The target is a nuclear transport factor 2 family protein from Roseobacteraceae.

Target sequence: MEQRTEVVYRYIRALNESDLNTISDLFSDTVVALDPVGTKRIDGRAALLEFFKNGPFTRSIHAELEGQVRLAGNSAAFAFIAHSDGKEMHIIDVFEFDEHNQIAKLLAYWSNANVVNLD

Starting minibinder sequence: MKKYTFKDVEKVLEKAEKEKGDNSYAALWYIQGLIKNYKKGKITLEELEELIRDYIDDEDADKVIEIARKMQ

A model of the two together, with the target as the first chain:
């Protein structure tokens, strides 16, 4: 299994487990994140950990990978569905890796148009 | 007596997104968690303000923070 594909699997598992330690291990200390694209930029591992702690990880998330992880150059792109609070979010993420195979850039593509209310 | 709810926050973000052509509405998912933690005493008002301003412009953040302070 490709090392970068395993990083994606570990990320999805961390979402399901609200696992800040795994998030910290996977991301570069100089990571840049847009989650989602079109919101303010997050700079650095510390800020990204606060983002997860105070946002996604305040609720139960059930994340499910859709199809295969796509690898190209220094990047991985993957689709997943996140279930939380009676909603289903359809998300595409792109990771760019550094030379140590840590995630140096996170681009998350989703908006209100990609949220389905299940209630 | 007027009761502020998360619907009021949603309206601010929806209007901001329409006016700016950005993705401000998506911030609702994260801001709801921040406000819940503030109301539970897990973060201070100062922390709430700082974190909200990381997601949306100051003008919109001012409105959201005022709503959060007045929520019961």
């Amino acid at each position: 299994m490709e090392q970068r594909t395993e990083v994606v699997y570990r990320y999805i598992r961390a979402l399901n487990e609200s696992d800040l330690n795994t998030i910290s291990d996977l991301f570069s200390d100089t990571v840049v994140a847009l989650d989602p694209v079109g919101t303010k930029r997050i700079d650095g591992r510390a800020a990204l950990l606060e983002f997860f702690k105070n946002g996604p990880f305040t609720r139960s998330i059930h994340a499910e990978l859709e199809g295969q992880v796509r690898l190209a150059g220094n990047s991985a792109a993957f689709a997943f569905i996140a279930h939380s609070d009676g909603k289903e979010m359809h998300i595409i993420d792109v990771f760019e890796f550094d030379e140590h195979n840590q995630i140096a850039k996170l681009l998350a593509y989703w908006s209100n148009a990609n949220v389905v209310n299940l209630d | 007596m007027k009761k502020y709810t998360f619907k009021d926050v949603e309206k601010v973000l929806e209007k901001a997104e329409k006016e700016k052509g950005d993705n401000s509405y998506a911030a609702l998912w994260y801001i709801q968690g921040l406000i819940k933690n503030y109301k539970k005493g897990k973060i201070t008002l100062e922390e709430l303000e700082e974190l909200i301003r990381d997601y949306i412009d100051d003008e919109d953040a001012d409105k959201v923070i005022e709503i959060a302070r007045k929520m019961q």

All structures here are computed, so read every effect on binding as a prediction rather than a measurement.

Round 1. What does Tyr25→Met/Trp29→Phe/Leu45→Glu do to the starting binder?

Prediction: It is predicted to bind better and becomes the best design so far. In helix 2, Met25 only grazes target Asn112, where tyrosine packed. Phe29 keeps the backbone hydrogen bond to target Arg59 and the packing on Lys87 and Trp110, but trades packing on Arg59, Ser84 and Met89 for Val115. Position 45, in helix 3, makes no lasting contact either way. The smaller ring may suit this largely nonpolar patch, though no replacement is tested alone.

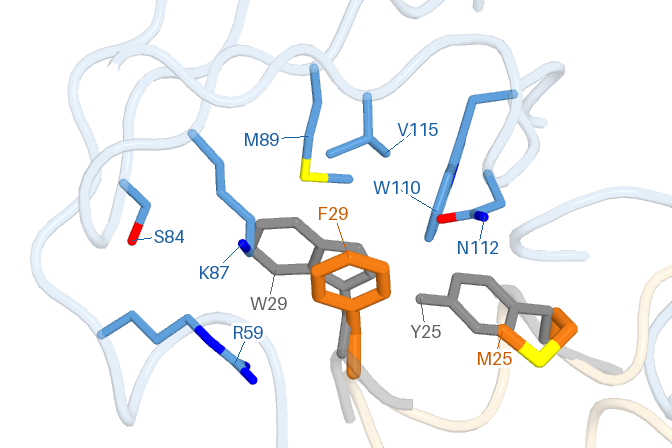
Trp29→Phe and Tyr25→Met near target Arg59, Lys87, Trp110 and Asn112, with old side chains gray, new ones orange and target residues blue. In every panel, a dashed line is a polar contact in that particular model; the discussion ignores those that don't recur across predictions.

Round 2. How does the best design so far respond to Asn37→Asp in helix 2?

Prediction: Predicted affinity decreases sharply. Binder Asn37 hydrogen-bonds to target Asn54 and the backbone of Lys53, whereas the variant has no reliable modeled placement. Aspartate adds a charge and cannot donate hydrogen bonds, so the amide probably matters.

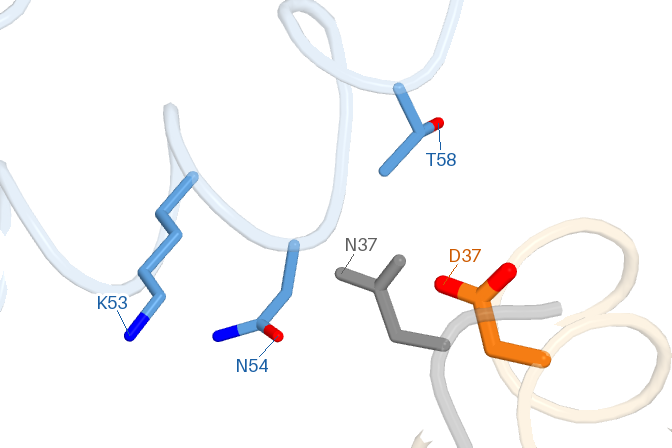
Asn37→Asp beside target Lys53, Asn54 and Thr58.

Round 3. What follows from Ala26→Leu, also in helix 2?

Prediction: The predicted effect is strongly negative. Binder Ala26 rests against target Pro36 and Trp110, and with leucine no convincing complex emerges. The space likely fits a methyl group but not a branched chain.

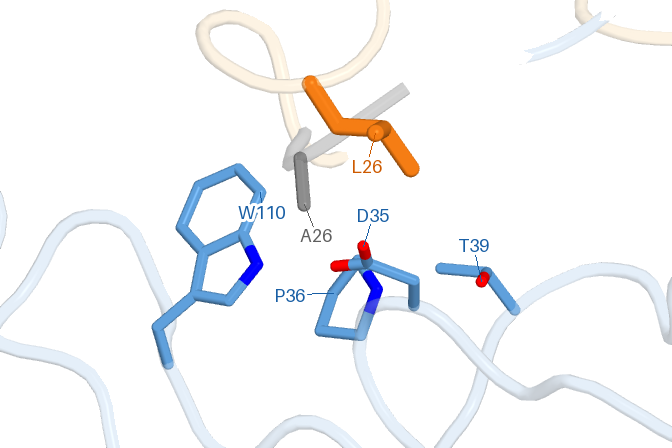
Ala26→Leu with target Asp35, Pro36, Thr39 and Trp110.

Round 4. How does the binder fare with Asp22→Val/Asp54→Met/Tyr55→Lys?

Prediction: Predicted affinity is about unchanged, and the replacements are dropped. Loop position 22 still just brushes target Gly38. In helix 3, Met54 packs on target Phe51, while Lys55 loses tyrosine's packing on Ile42 but adds hydrogen bonds to Thr39 and the Lys40 backbone. Binder Gln32 loses its bond to target Arg59, so gains and losses may cancel.

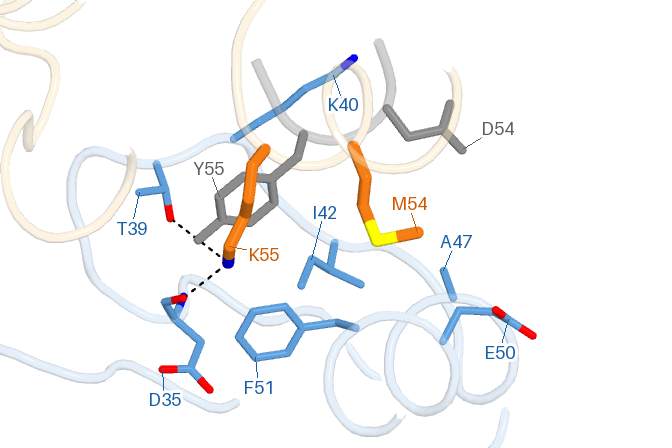
Tyr55→Lys and Asp54→Met near target Thr39, Lys40, Ile42 and Phe51.

Round 5. What is the effect of Arg53→Lys in the binder's helix 3?

Prediction: The variant is predicted to bind much worse. Both residues bond to target Lys40 through their backbone, so direct contacts do not explain this. Elsewhere, binder Tyr30 shifts toward target Asp35, Pro56 and Trp110, and binder Tyr30, Leu34 and Asn37 lose contacts with target Asn54. Arginine may help hold the binder's helices in position.

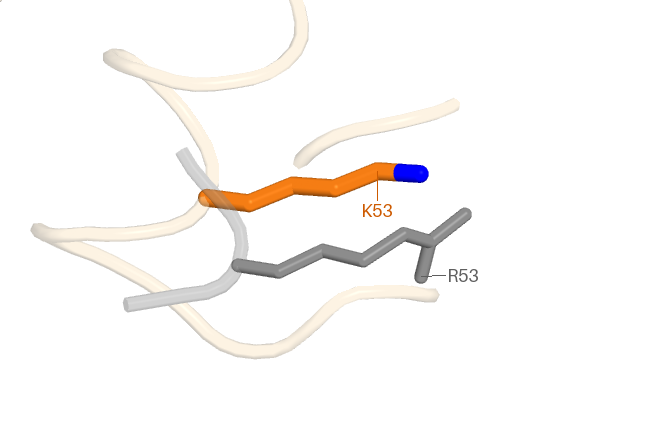
Arg53→Lys, with no target residue close enough to draw.

Round 6. What happens with Ala27→Ile in helix 2?

Prediction: Predicted affinity increases greatly, making this the best design so far. Neither side chain has a steady target contact, but the neighbors rearrange. Binder Asp22 and Ser24 gain hydrogen bonds to target Asn112, while binder Asn23 gives up backbone bonds with Val37, Gly38 and Trp110 and packs on Thr39. Isoleucine may act indirectly, by filling space within the binder and resetting the start of helix 2.

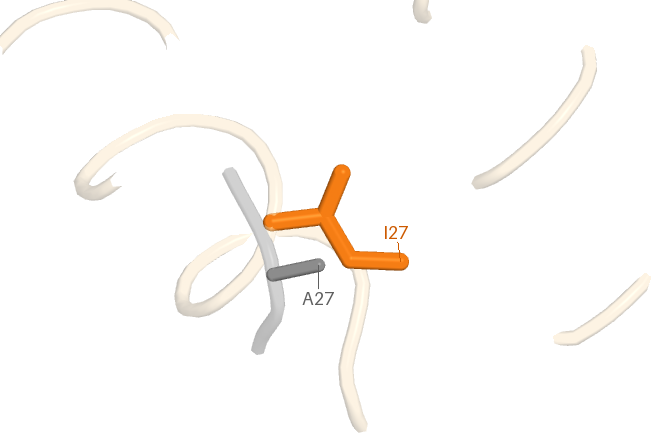
Ala27→Ile, with no target residue within drawing range.

Round 7. What does Thr5→Ser/Lys39→Leu/Tyr55→Ala bring?

Prediction: The predicted effect is positive, and all three join the best design so far. Binder positions 5, in a loop, and 39, in helix 2, stay clear of the target. Ala55 gives up tyrosine's packing on target Lys40, and binder Asp54 stops packing there too. The contacts do not explain the gain, but the ring at 55 appears dispensable.

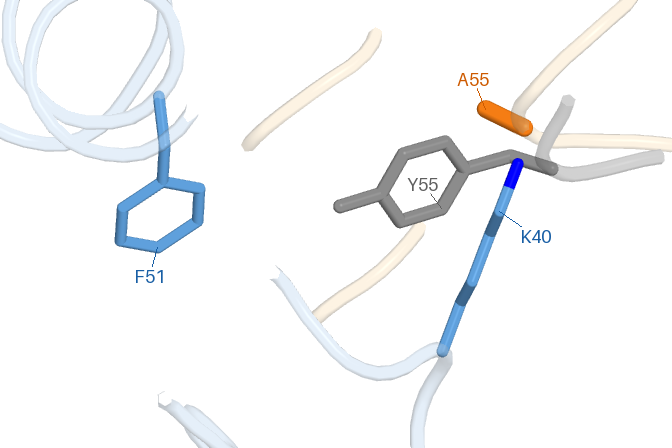
Tyr55→Ala near target Lys40 and Phe51.

Round 8. How does Asn23→Glu/Ala26→Ser/Phe29→Tyr compare with the best design so far?

Prediction: It is predicted to bind far worse. Glu23 still packs on target Gly38 and Thr39 but loses asparagine's hydrogen bond to the Gly38 backbone. Ser26 and Tyr29 keep their predecessors' contacts, yet each brings a hydroxyl toward the nonpolar surface around target Trp110. The lost bond or the burial of polar groups could be responsible.

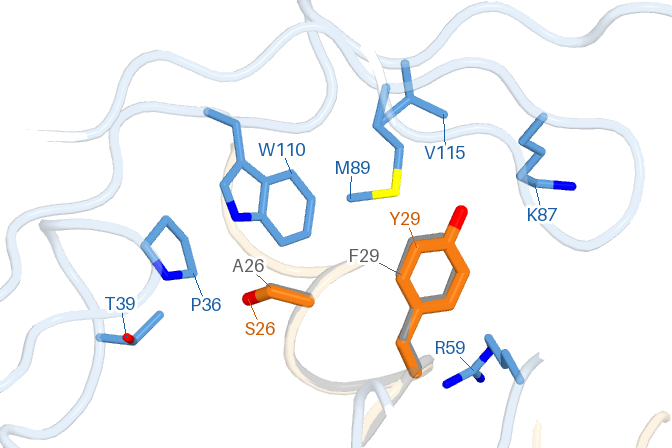
Phe29→Tyr and Ala26→Ser near target Pro36, Arg59, Met89 and Trp110.

Round 9. What comes of Met25→Ser/Asn37→Gln/Ile43→Thr?

Prediction: Predicted affinity decreases steeply. Ser25 still engages target Asn112 but lacks the contact methionine now makes with Val115. Gln37 lies against target Thr58 instead of bonding to Lys53 and Asn54, and loop residue Thr43 loses a faint touch on that pair. Binder Asp22 and Ser24 also release target Asn112. The blame cannot be divided, but glutamine may be too long to reproduce asparagine's bonds.

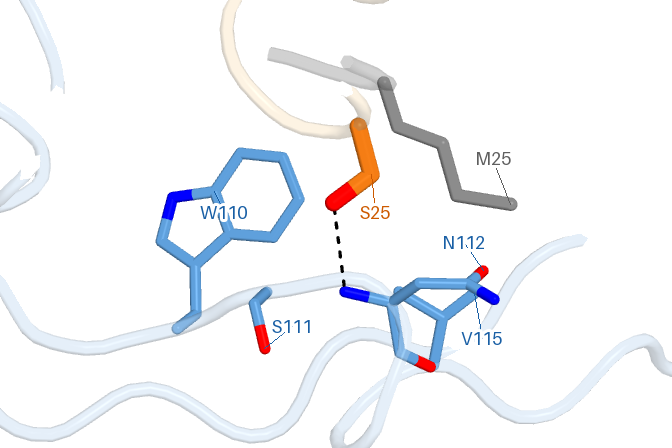
Met25→Ser beside target Trp110, Asn112 and Val115.

Round 10. How does the binder take Gly21→Asn/Gly33→Thr/Asn37→Tyr?

Prediction: The predicted effect is heavily negative, with no dependable binding arrangement. Beforehand, binder Gly21 skims target Asn112, and Gly33 in helix 2 skims target Asn54 and Thr58. Threonine may crowd that close approach, and tyrosine removes the amide at 37, though neither is isolated.

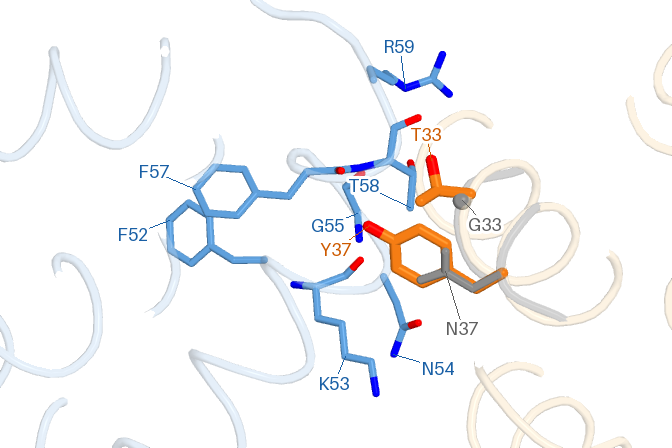
Asn37→Tyr and Gly33→Thr, laid onto the earlier design's pose, near target Lys53, Asn54 and Thr58.

Round 11. What is expected of Asp22→Arg/Tyr30→Phe/Ile43→Val?

Prediction: This variant is predicted to bind much worse. Phe30, in helix 2, still packs on target Phe51 and Asn54 but lacks the hydroxyl that bonded to Glu50. Arg22 loses the backbone bond to target Asn112, and binder Ser24 lets go as well, although binder Glu17 gains a bond there. Val43 remains marginal. The lost polar anchors are plausible causes.

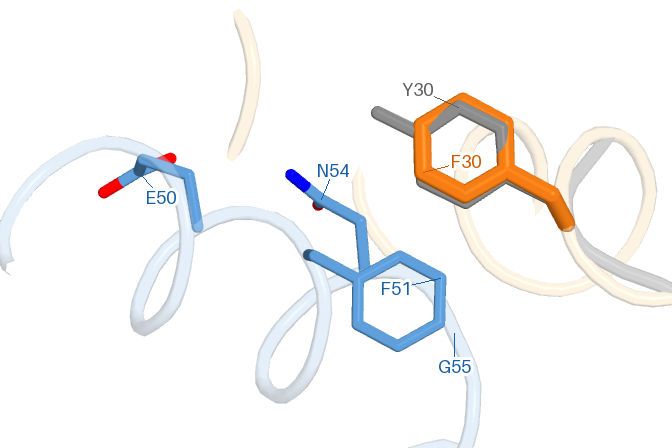
Tyr30→Phe with target Glu50, Phe51 and Asn54.

Round 12. Where does Met25→Phe/Leu34→Tyr/Leu51→Ala leave the binder?

Prediction: Predicted affinity decreases markedly, and the complex cannot be modeled with confidence. In the best design so far, binder Met25 packs on target Asn112 and Val115, Leu34 on target Asn54, and Leu51 on target Glu50. Rigid rings may fit poorly at 25 and 34, or alanine may leave a gap at 51.

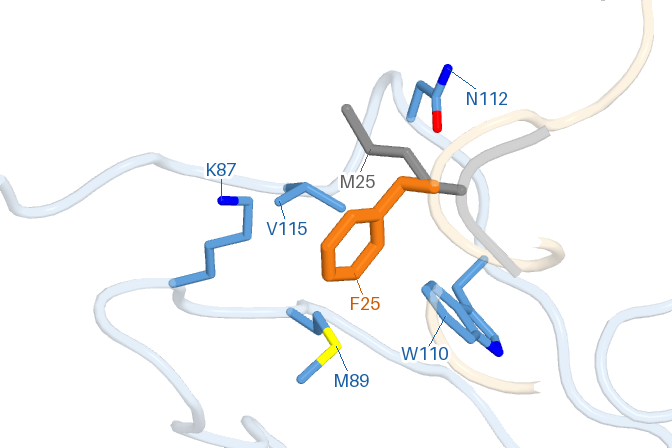
Met25→Phe near target Lys87, Trp110, Asn112 and Val115.

Round 13. What results from Asn23→Tyr/Ser24→Thr/Gln32→Glu?

Prediction: The predicted effect is strongly negative. Tyr23 leaves target Gly38 and Thr39, and Thr24 loses serine's hydrogen bond to target Asn112, which both new residues merely graze. Binder Asp22 also loses its bond there, and Met25 slips from target Asn112 and Val115 toward Lys87. Glu32, in helix 2, turns a hydrogen bond with target Arg59 into a salt bridge. Bulkier residues may dislodge the start of the helix.

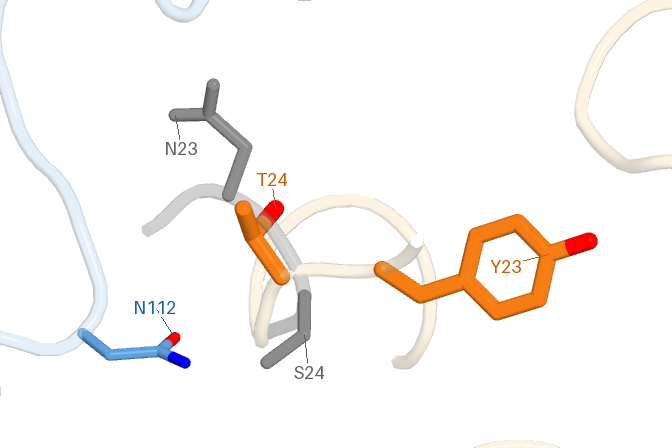
Asn23→Tyr and Ser24→Thr near target Asn112, with the old binder laid onto the new pose.

Round 14. What does Gln32→Glu do alone?

Prediction: The predicted effect is neutral, so glutamine stays. The salt bridge with target Arg59 forms again, perhaps gaining little because charged groups must shed water to pair. This points to the replacements at binder positions 23 and 24 as the likely source of the previous round's loss.

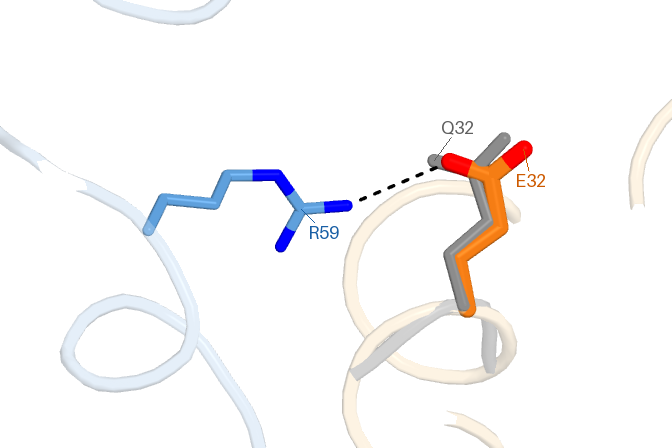
Gln32→Glu beside target Arg59.

Round 15. How does Lys20→His in helix 1 affect the binder?

Prediction: It is predicted to bind about equally well, and lysine is retained. Neither residue holds a contact with the target, which fits the lack of change.

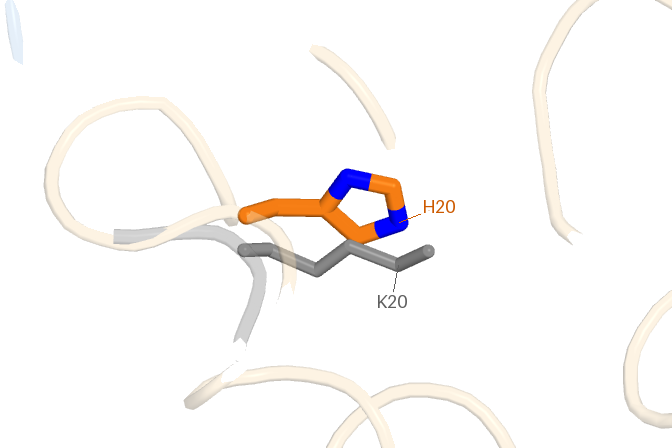
Lys20→His, with no target residue near enough to show.

Round 16. What is the outcome of Asp22→Gln/Leu34→Glu/Asp54→Ser?

Prediction: Predicted affinity decreases sharply, and no trustworthy pose remains. Beforehand, binder Asp22 bonds to the backbone of target Asn112, Leu34 packs and bonds with target Asn54, and binder Asp54 forms a salt bridge with target Lys40. Serine cannot make that bridge, and Glu34 might be repelled by target Glu50. Positions 22 and 54 changed without net cost in round 4, which casts suspicion on Glu34, although the residues and background differed.

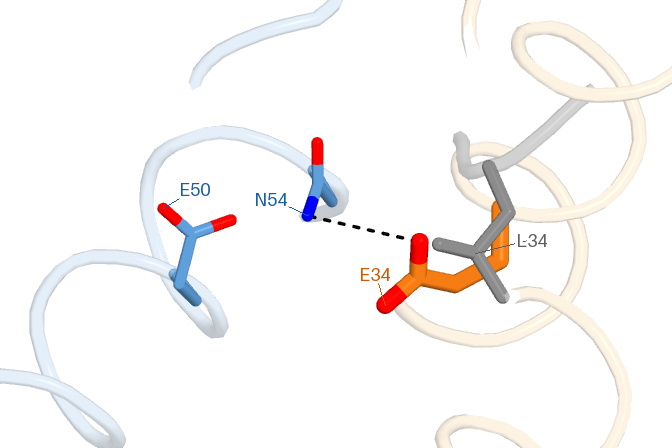
Leu34→Glu near target Glu50 and Asn54.

The overall best design comes from round 7 and carries Thr5→Ser/Tyr25→Met/Ala27→Ile/Trp29→Phe/Lys39→Leu/Leu45→Glu/Tyr55→Ala. It has a confidently modeled interface and is predicted to bind far better than the starting binder.

Final sequence: MKKYSFKDVEKVLEKAEKEKGDNSMAILFYIQGLIKNYLKGKITEEELEELIRDAIDDEDADKVIEIARKMQ

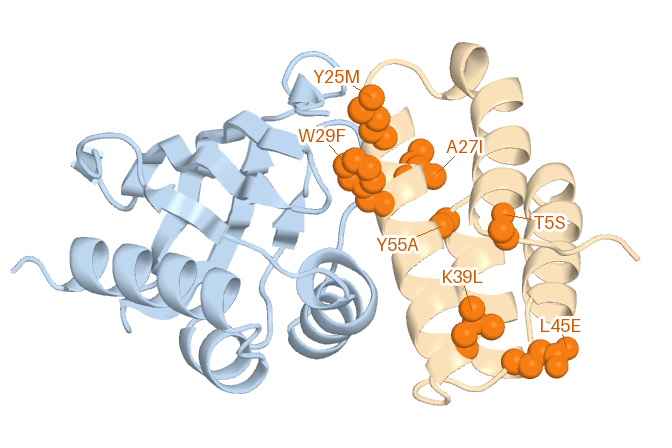
The whole final complex, with the target pale blue, the binder pale orange and side chains that differ from the start as orange spheres.

The predictions favor a binder whose helix 2 and preceding loop carry the interface. Its nonpolar side has a small Ala26 against target Pro36 and Trp110, an aromatic Phe29 against Arg59, Lys87, Met89 and Trp110, and a flexible Met25 against Asn112 and Val115. At one end, binder Asp22, Asn23 and Ser24 hydrogen-bond to target Asn112 and Gly38. At the other, binder Tyr30, Leu34 and Asn37 supply a hydroxyl, a nonpolar chain and a short amide to the target helix bearing Glu50, Phe51, Lys53 and Asn54. Binder position 32 accepts glutamine or glutamate opposite target Arg59, and Ile27 and Arg53 are favored despite lacking steady side-chain contacts with the target.

The clearest things to avoid, each predicted to be costly alone, are leucine at binder position 26, aspartate at 37 and lysine at 53. Combined replacements also suggest caution with added hydroxyls at 26 and 29, extra bulk at 23, 24 and 33, loss of the hydroxyl at 30, and a ring or charge at 34.